An arginine on one helix of the target, a MarR family DNA-binding transcriptional regulator from Ferrithrix thermotolerans, lay between both interface helices of the starting 88-residue minibinder. Further arginines surrounded it, next to a small patch of proline, methionine and histidine. All structures and binding effects described here were predicted by computation rather than measured.

Target sequence: MGGQTSNELTNDAGFLLSKVTRRLKMQWSQKVAELNLSTVEAALIRNLASMPKMTARARARYLATDPMAVHRSLESLVEKGLCEKRETSNRRYDVTLTEEGERIADKVFAMSHEVWNEIESVIGRDRVESLKANLLAVDQFLENSNHLEHSVN

Starting binder sequence: MTKEEILEKAKEINREFNRTVDPLDIIYERLSAIKDEMAADGLAGTESYKKLKKFIDDFGAKVQELLDLYYPFAEYVEDFNAEIDAEQ

The two are predicted to dock like this:
Amino acid sequence: MGGQTSNELTNDAGFLLSKVTRRLKMQWSQKVAELNLSTVEAALIRNLASMPKMTARARARYLATDPMAVHRSLESLVEKGLCEKRETSNRRYDVTLTEEGERIADKVFAMSHEVWNEIESVIGRDRVESLKANLLAVDQFLENSNHLEHSVN
Amino acid sequence: MTKEEILEKAKEINREFNRTVDPLDIIYERLSAIKDEMAADGLAGTESYKKLKKFIDDFGAKVQELLDLYYPFAEYVEDFNAEIDAEQ
Repeated sequence: MGGQTSNELTNDAGFLLSKVTRRLKMQWSQKVAELNLSTVEAALIRNLASMPKMTARARARYLATDPMAVHRSLESLVEKGLCEKRETSNRRYDVTLTEEGERIADKVFAMSHEVWNEIESVIGRDRVESLKANLLAVDQFLENSNHLEHSVN
Repeated sequence: MTKEEILEKAKEINREFNRTVDPLDIIYERLSAIKDEMAADGLAGTESYKKLKKFIDDFGAKVQELLDLYYPFAEYVEDFNAEIDAEQ
């Protein structure tokens, strides 16, 4: 049997991450489309449910997503009746989930748990936990690097 | 100046506007966090808390006024880009 030898690309962390992300995104986008959501909208609904007190721009920073895409997606969620804009004081707006938005958020969380429970059943809880810890560490590094670039320039 | 050259300048201005507004929004978030910590420490009735809250509310309104200008401009740039792309 000709074994497939490991090569530089196959073991490249950036390539592996990109490939896993693309595979997950293909499956994920189909799942959330059943709820009439784009992937950005699905991310926002979960963010709104988990962290209800954030500015729209803070949500874009948290999601590592273009602020204009977040702005449009929030407008779309309002049009769909999943969110509403509430003026706080002095013309500042908060976006909050409606009752239907909360219900849809619960479904999006359940879909994500289902996907990851299946993966966990194959590779094990310890490996999933290790993966999450490593991804968080890399994300924090990349976020800090962006702040340093903005400060220097 | 060509349409393409105008669009590139507008995109650059859009990026500069975004970089200008974002630090102000971060300041608003950080001040709001301090206010929340004061409330958690039982200081919500103090004059210091009330003054901070008033400043945060006034500052946030001004940041929102800037965002109310930014988003239509960002949409204009995107529409202009789509127009040029459609002409090709």

That central residue was the target's Arg57, which met the binder's Asn18, Val21, Asp22 and Asp25 in helix 1 and Leu67 in helix 2. Each variant carried substitutions in the binder and was compared with the parent sequence, the best design up to that point.

## Asp25Gln

Asp25Gln gave a poorer predicted binder and was discarded. The aspartate had hydrogen-bonded to the target's Thr55, rested against Arg57 and formed salt bridges with Arg61 and Arg92. With the longer, neutral glutamine, the binder could not be placed reliably.

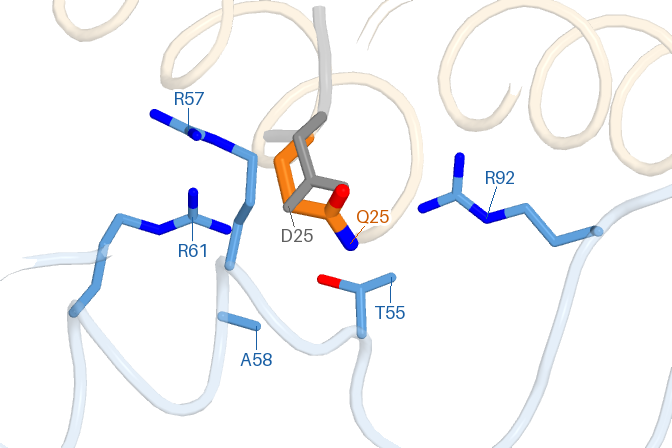
Asp25Gln laid onto the parent pose, with the old side chain gray, the new one orange and target Thr55, Arg57, Arg61 and Arg92 blue. The close-ups each come from a single predicted structure, whose polar contacts are dashed; some don't hold up in repeat predictions, and the text doesn't count them.

## Asp25Asn

Asp25Asn underperformed in silico and was set aside, again leaving the binding mode uncertain. Asparagine has nearly the shape of aspartate, so the carboxylate itself probably mattered among the target's arginines.

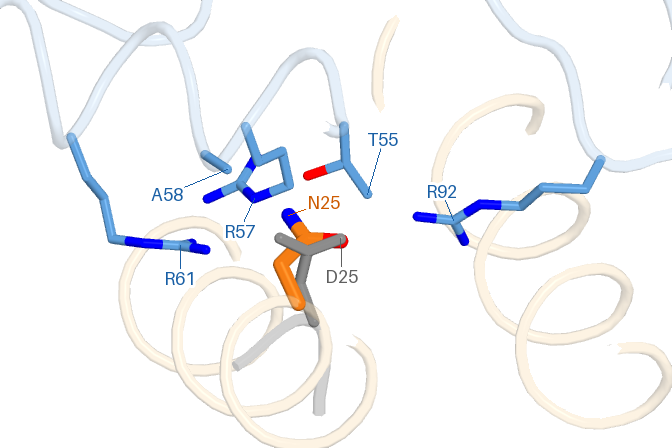
Asp25Asn laid onto the parent pose, with target Thr55, Arg57, Arg61 and Arg92.

## Ser32Asp

With Ser32Asp, predicted binding was stronger, and the variant became the parent sequence. This helix 1 serine had no persistent partner, whereas aspartate formed a salt bridge with the target's Lys53. The binder's Glu29 also shifted from target Thr55 to Arg61. Added negative charge plausibly suited this basic surface.

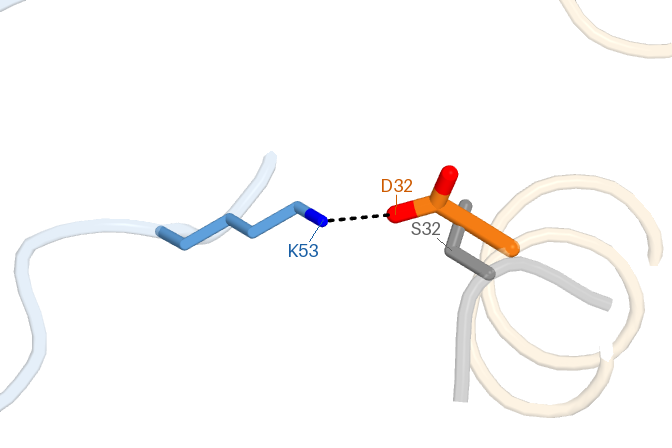
Ser32Asp with target Lys53.

## Leu67Asp

Leu67Asp scored above the parent sequence and was carried forward. Leucine had lain against the target's Arg57; aspartate preserved that contact and added a salt bridge. This apparently outweighed losses elsewhere, including the bridges from binder Asp25 to target Arg92 and binder Glu29 to target Arg61.

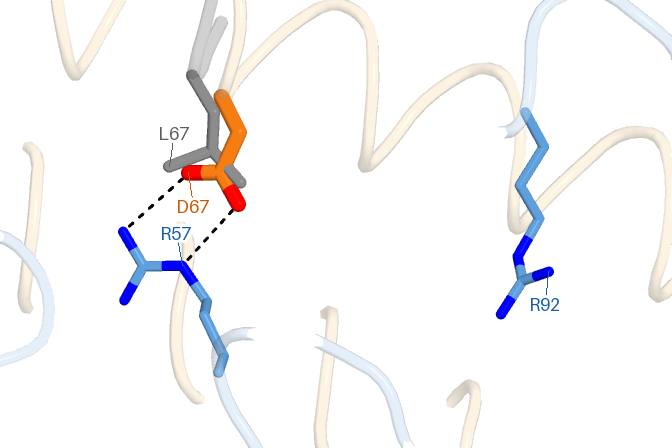
Leu67Asp with target Arg57 and Arg92.

## Tyr71Met

Tyr71Met, in helix 2, weakened predicted binding and was dropped. Methionine touched the same target residues as tyrosine: Pro67, Met68 and His71. The contacts therefore did not explain the decline, although a flat, rigid ring may cover this patch better than a flexible chain.

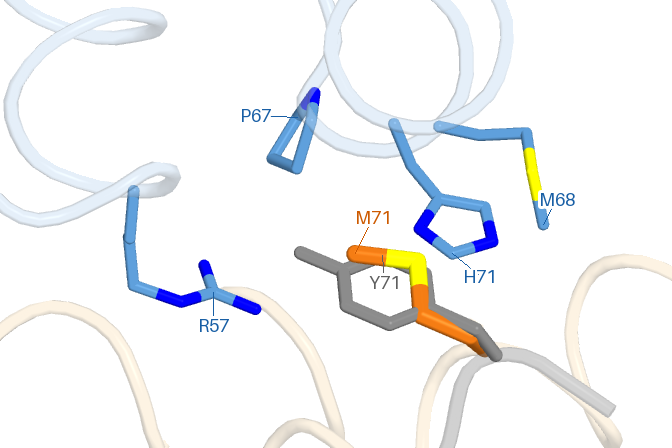
Tyr71Met with target Pro67, Met68 and His71.

## Asp22Leu

Asp22Leu scored below the parent sequence and was not kept. The aspartate's salt bridges with target Arg57 and Arg61 gave way to simple packing, and the binder's Asp25 moved its bridge from Arg61 to Arg57. Nonpolar contact seemed a poor replacement for charge between these arginines.

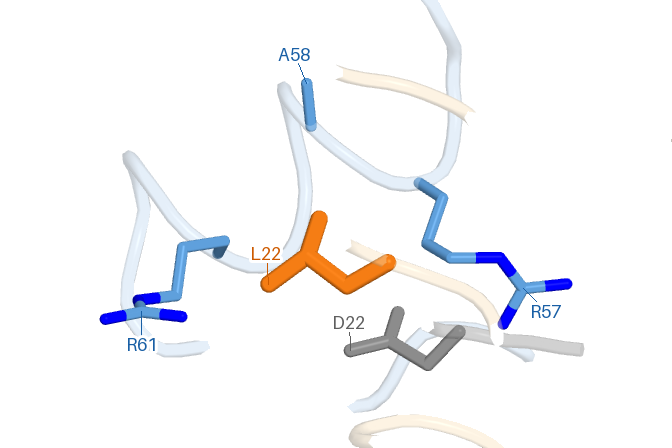
Asp22Leu with target Arg57 and Arg61.

## Tyr70Trp

Tyr70Trp left predicted binding essentially unchanged, so the parent sequence stood. In helix 2, tyrosine had only grazed the target's Arg57, while the larger tryptophan reached Pro67 and Met68. The binder's Tyr71 lost its own contact with target Pro67, so the gain may have been offset.

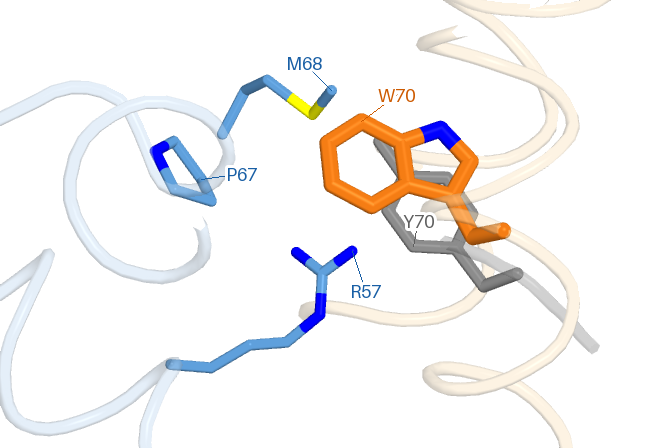
Tyr70Trp with target Arg57, Pro67 and Met68.

## Lys62Asp

Lys62Asp outperformed the parent sequence in silico and replaced it. The helix 2 lysine had made no lasting contact, but aspartate paired with Arg91 in a target loop. The binder's Ala61 also settled against Arg91, and its Gln64 hydrogen-bonded to the backbone of target Tyr93. Reversing the charge probably turned a mild repulsion into an attraction.

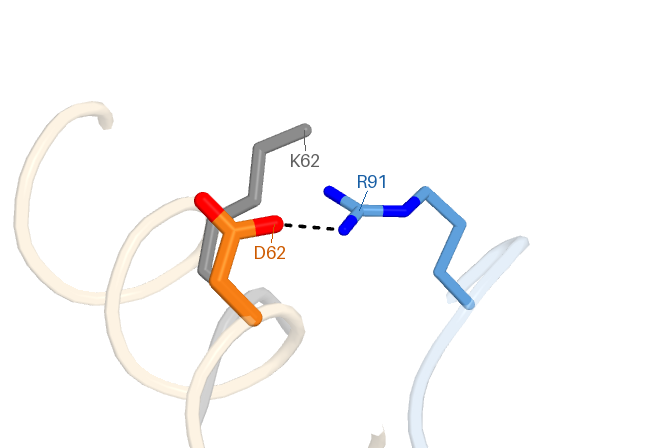
Lys62Asp with target Arg91.

## Glu29Val and Asp68Gln

Together, Glu29Val and Asp68Gln produced a better predicted binder, and both were retained. In helix 1, glutamate had hydrogen-bonded to the target's Thr55 and contacted Ala58; valine only brushed Thr55, Ala58 and Arg61. In helix 2, glutamine kept the aspartate's hydrogen bond to target Tyr93 but not its packing. These sparser contacts did not account for the gain, and neither substitution could be credited alone.

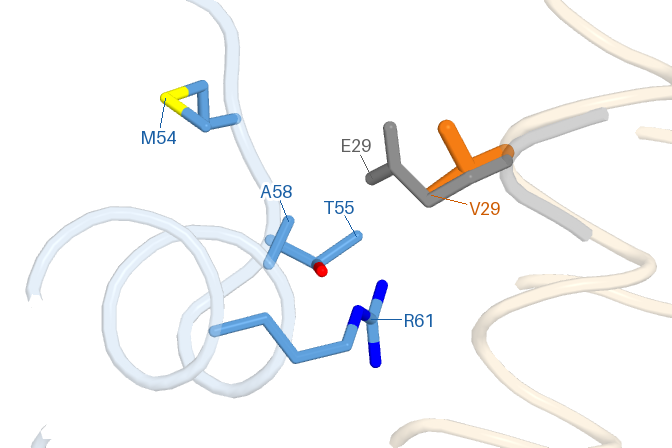
Glu29Val with target Thr55, Ala58 and Arg61.

## Val29Ala

Predicted binding was weaker with Val29Ala, so valine stayed. Alanine lost even the light contacts with target Thr55, Ala58 and Arg61, suggesting that a side chain larger than a methyl group was useful here.

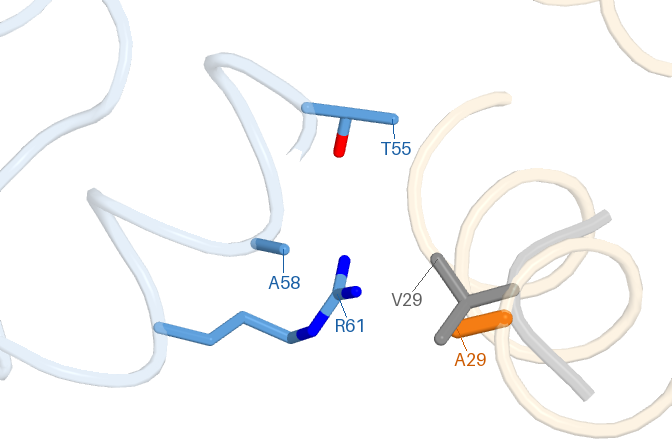
Val29Ala with target Thr55, Ala58 and Arg61.

## Asp25Pro and Glu78Pro

Asp25Pro combined with Glu78Pro scored far below the parent sequence and was rejected. The binder's Asp25 had engaged target Thr55, Arg57 and Arg61, and its Glu78 had formed a salt bridge with target Arg72. No trustworthy complex emerged. Both prolines removed a charge and could have distorted a helix, so their effects could not be separated.

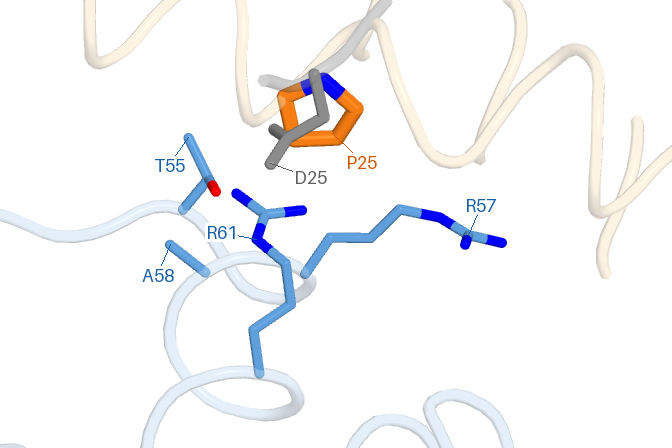
Asp25Pro laid onto the parent pose, with target Thr55, Arg57 and Arg61.

## Ile26Glu

Ile26Glu performed about as well as the parent sequence in silico and was not adopted. In helix 1, glutamate maintained the isoleucine's contact with target Arg61 and added a salt bridge. That arginine already paired with the binder's Asp22 and Asp25, which may have left little to gain.

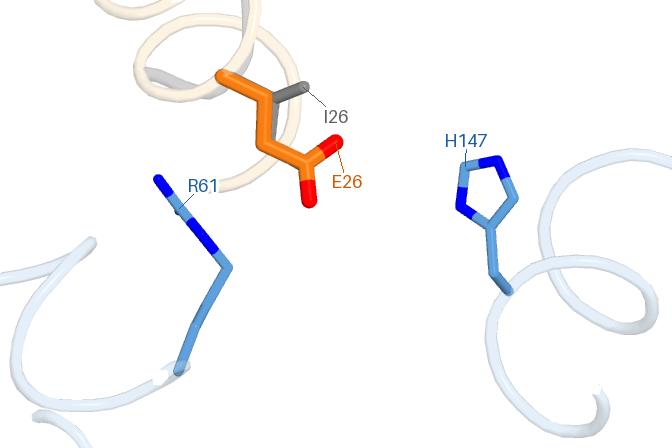
Ile26Glu with target Arg61 and His147.

## Tyr71Ile

Tyr71Ile was a poorer predicted binder, and tyrosine remained. Isoleucine still met the target's Met68 and His71 but lost Pro67, and a new hydrogen bond from binder Asp67 to target His71 did not compensate. Taken with the methionine variant, this suggested a preference for the aromatic ring.

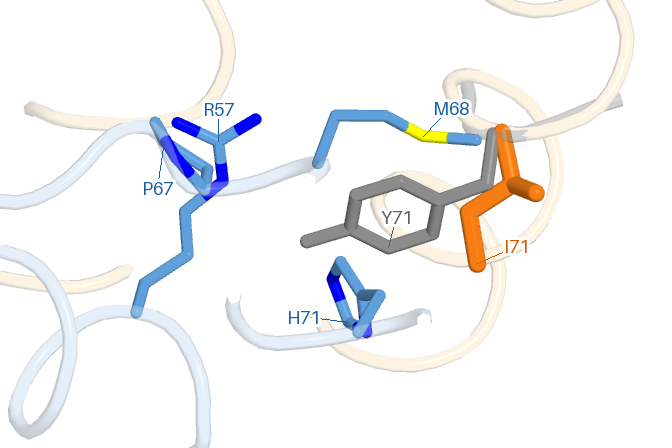
Tyr71Ile with target Pro67, Met68 and His71.

## Gly60Asn

Gly60Asn underperformed by a wide margin in silico and was discarded. This helix 2 glycine had lightly touched the target's Arg92, and asparagine made only faint contact with Thr55 and Arg92. However, binder Tyr28 parted from target Arg92, and binder Ala61 and Asp62 from target Arg91. The added side chain probably obstructed the close approach of this target segment.

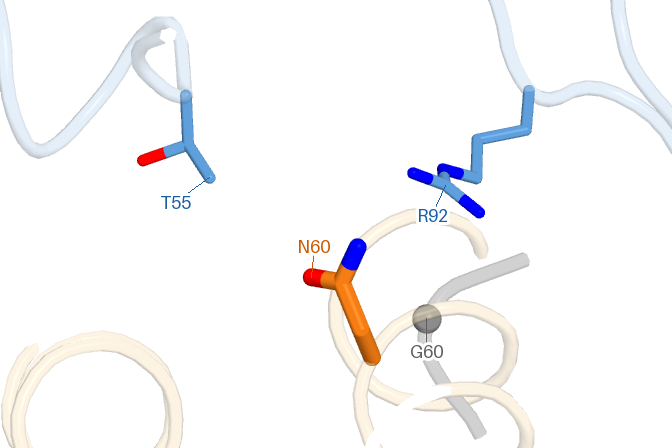
Gly60Asn with target Thr55 and Arg92.

## Ile26Val

Ile26Val made no appreciable difference to predicted binding, and isoleucine was kept. The smaller valine still rested against the target's Arg61, consistent with a tolerant position.

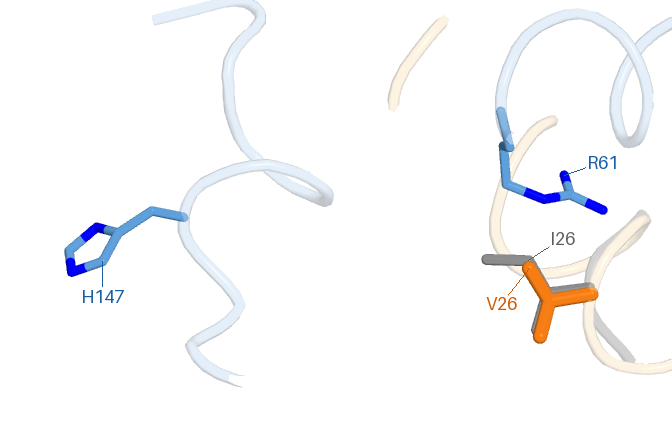
Ile26Val with target Arg61 and His147.

## The resulting design and the target's preferences

The best design combined Glu29Val, Ser32Asp, Lys62Asp, Leu67Asp and Asp68Gln. It was a far better predicted binder than the starting design, and its interface was modelled with confidence.

Final binder sequence: MTKEEILEKAKEINREFNRTVDPLDIIYVRLDAIKDEMAADGLAGTESYKKLKKFIDDFGADVQELDQLYYPFAEYVEDFNAEIDAEQ

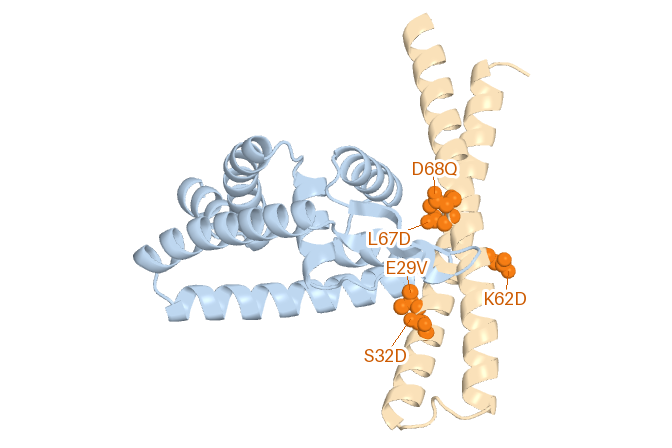
The final complex, with the target pale blue, the binder pale orange and side chains that differ from the start as orange spheres.

Above all, the predictions favored well-placed carboxylates facing the target's arginines: binder Asp22, Asp25 and Asp67 around Arg57 and Arg61, and binder Asp62 at Arg91. The binder's Glu65 and Glu78 also paired with target Arg91 and Arg72, although neither was tested alone. Aspartate was favored at binder position 32, though its bridge to target Lys53 was not evident in the final model. Elsewhere on the binder, the predictions favored tyrosine at 71 against the target's Pro67, Met68 and His71, glycine at 60 beside target Arg92, and valine over alanine at 29.

Binder positions 26 and 70 tolerated the substitutions tried, but extra contacts there brought no predicted benefit. The changes to avoid, by these predictions, were neutral residues at 22 or 25, aliphatic replacements at 71, added bulk at 60 and the pair of prolines within the binder's helices.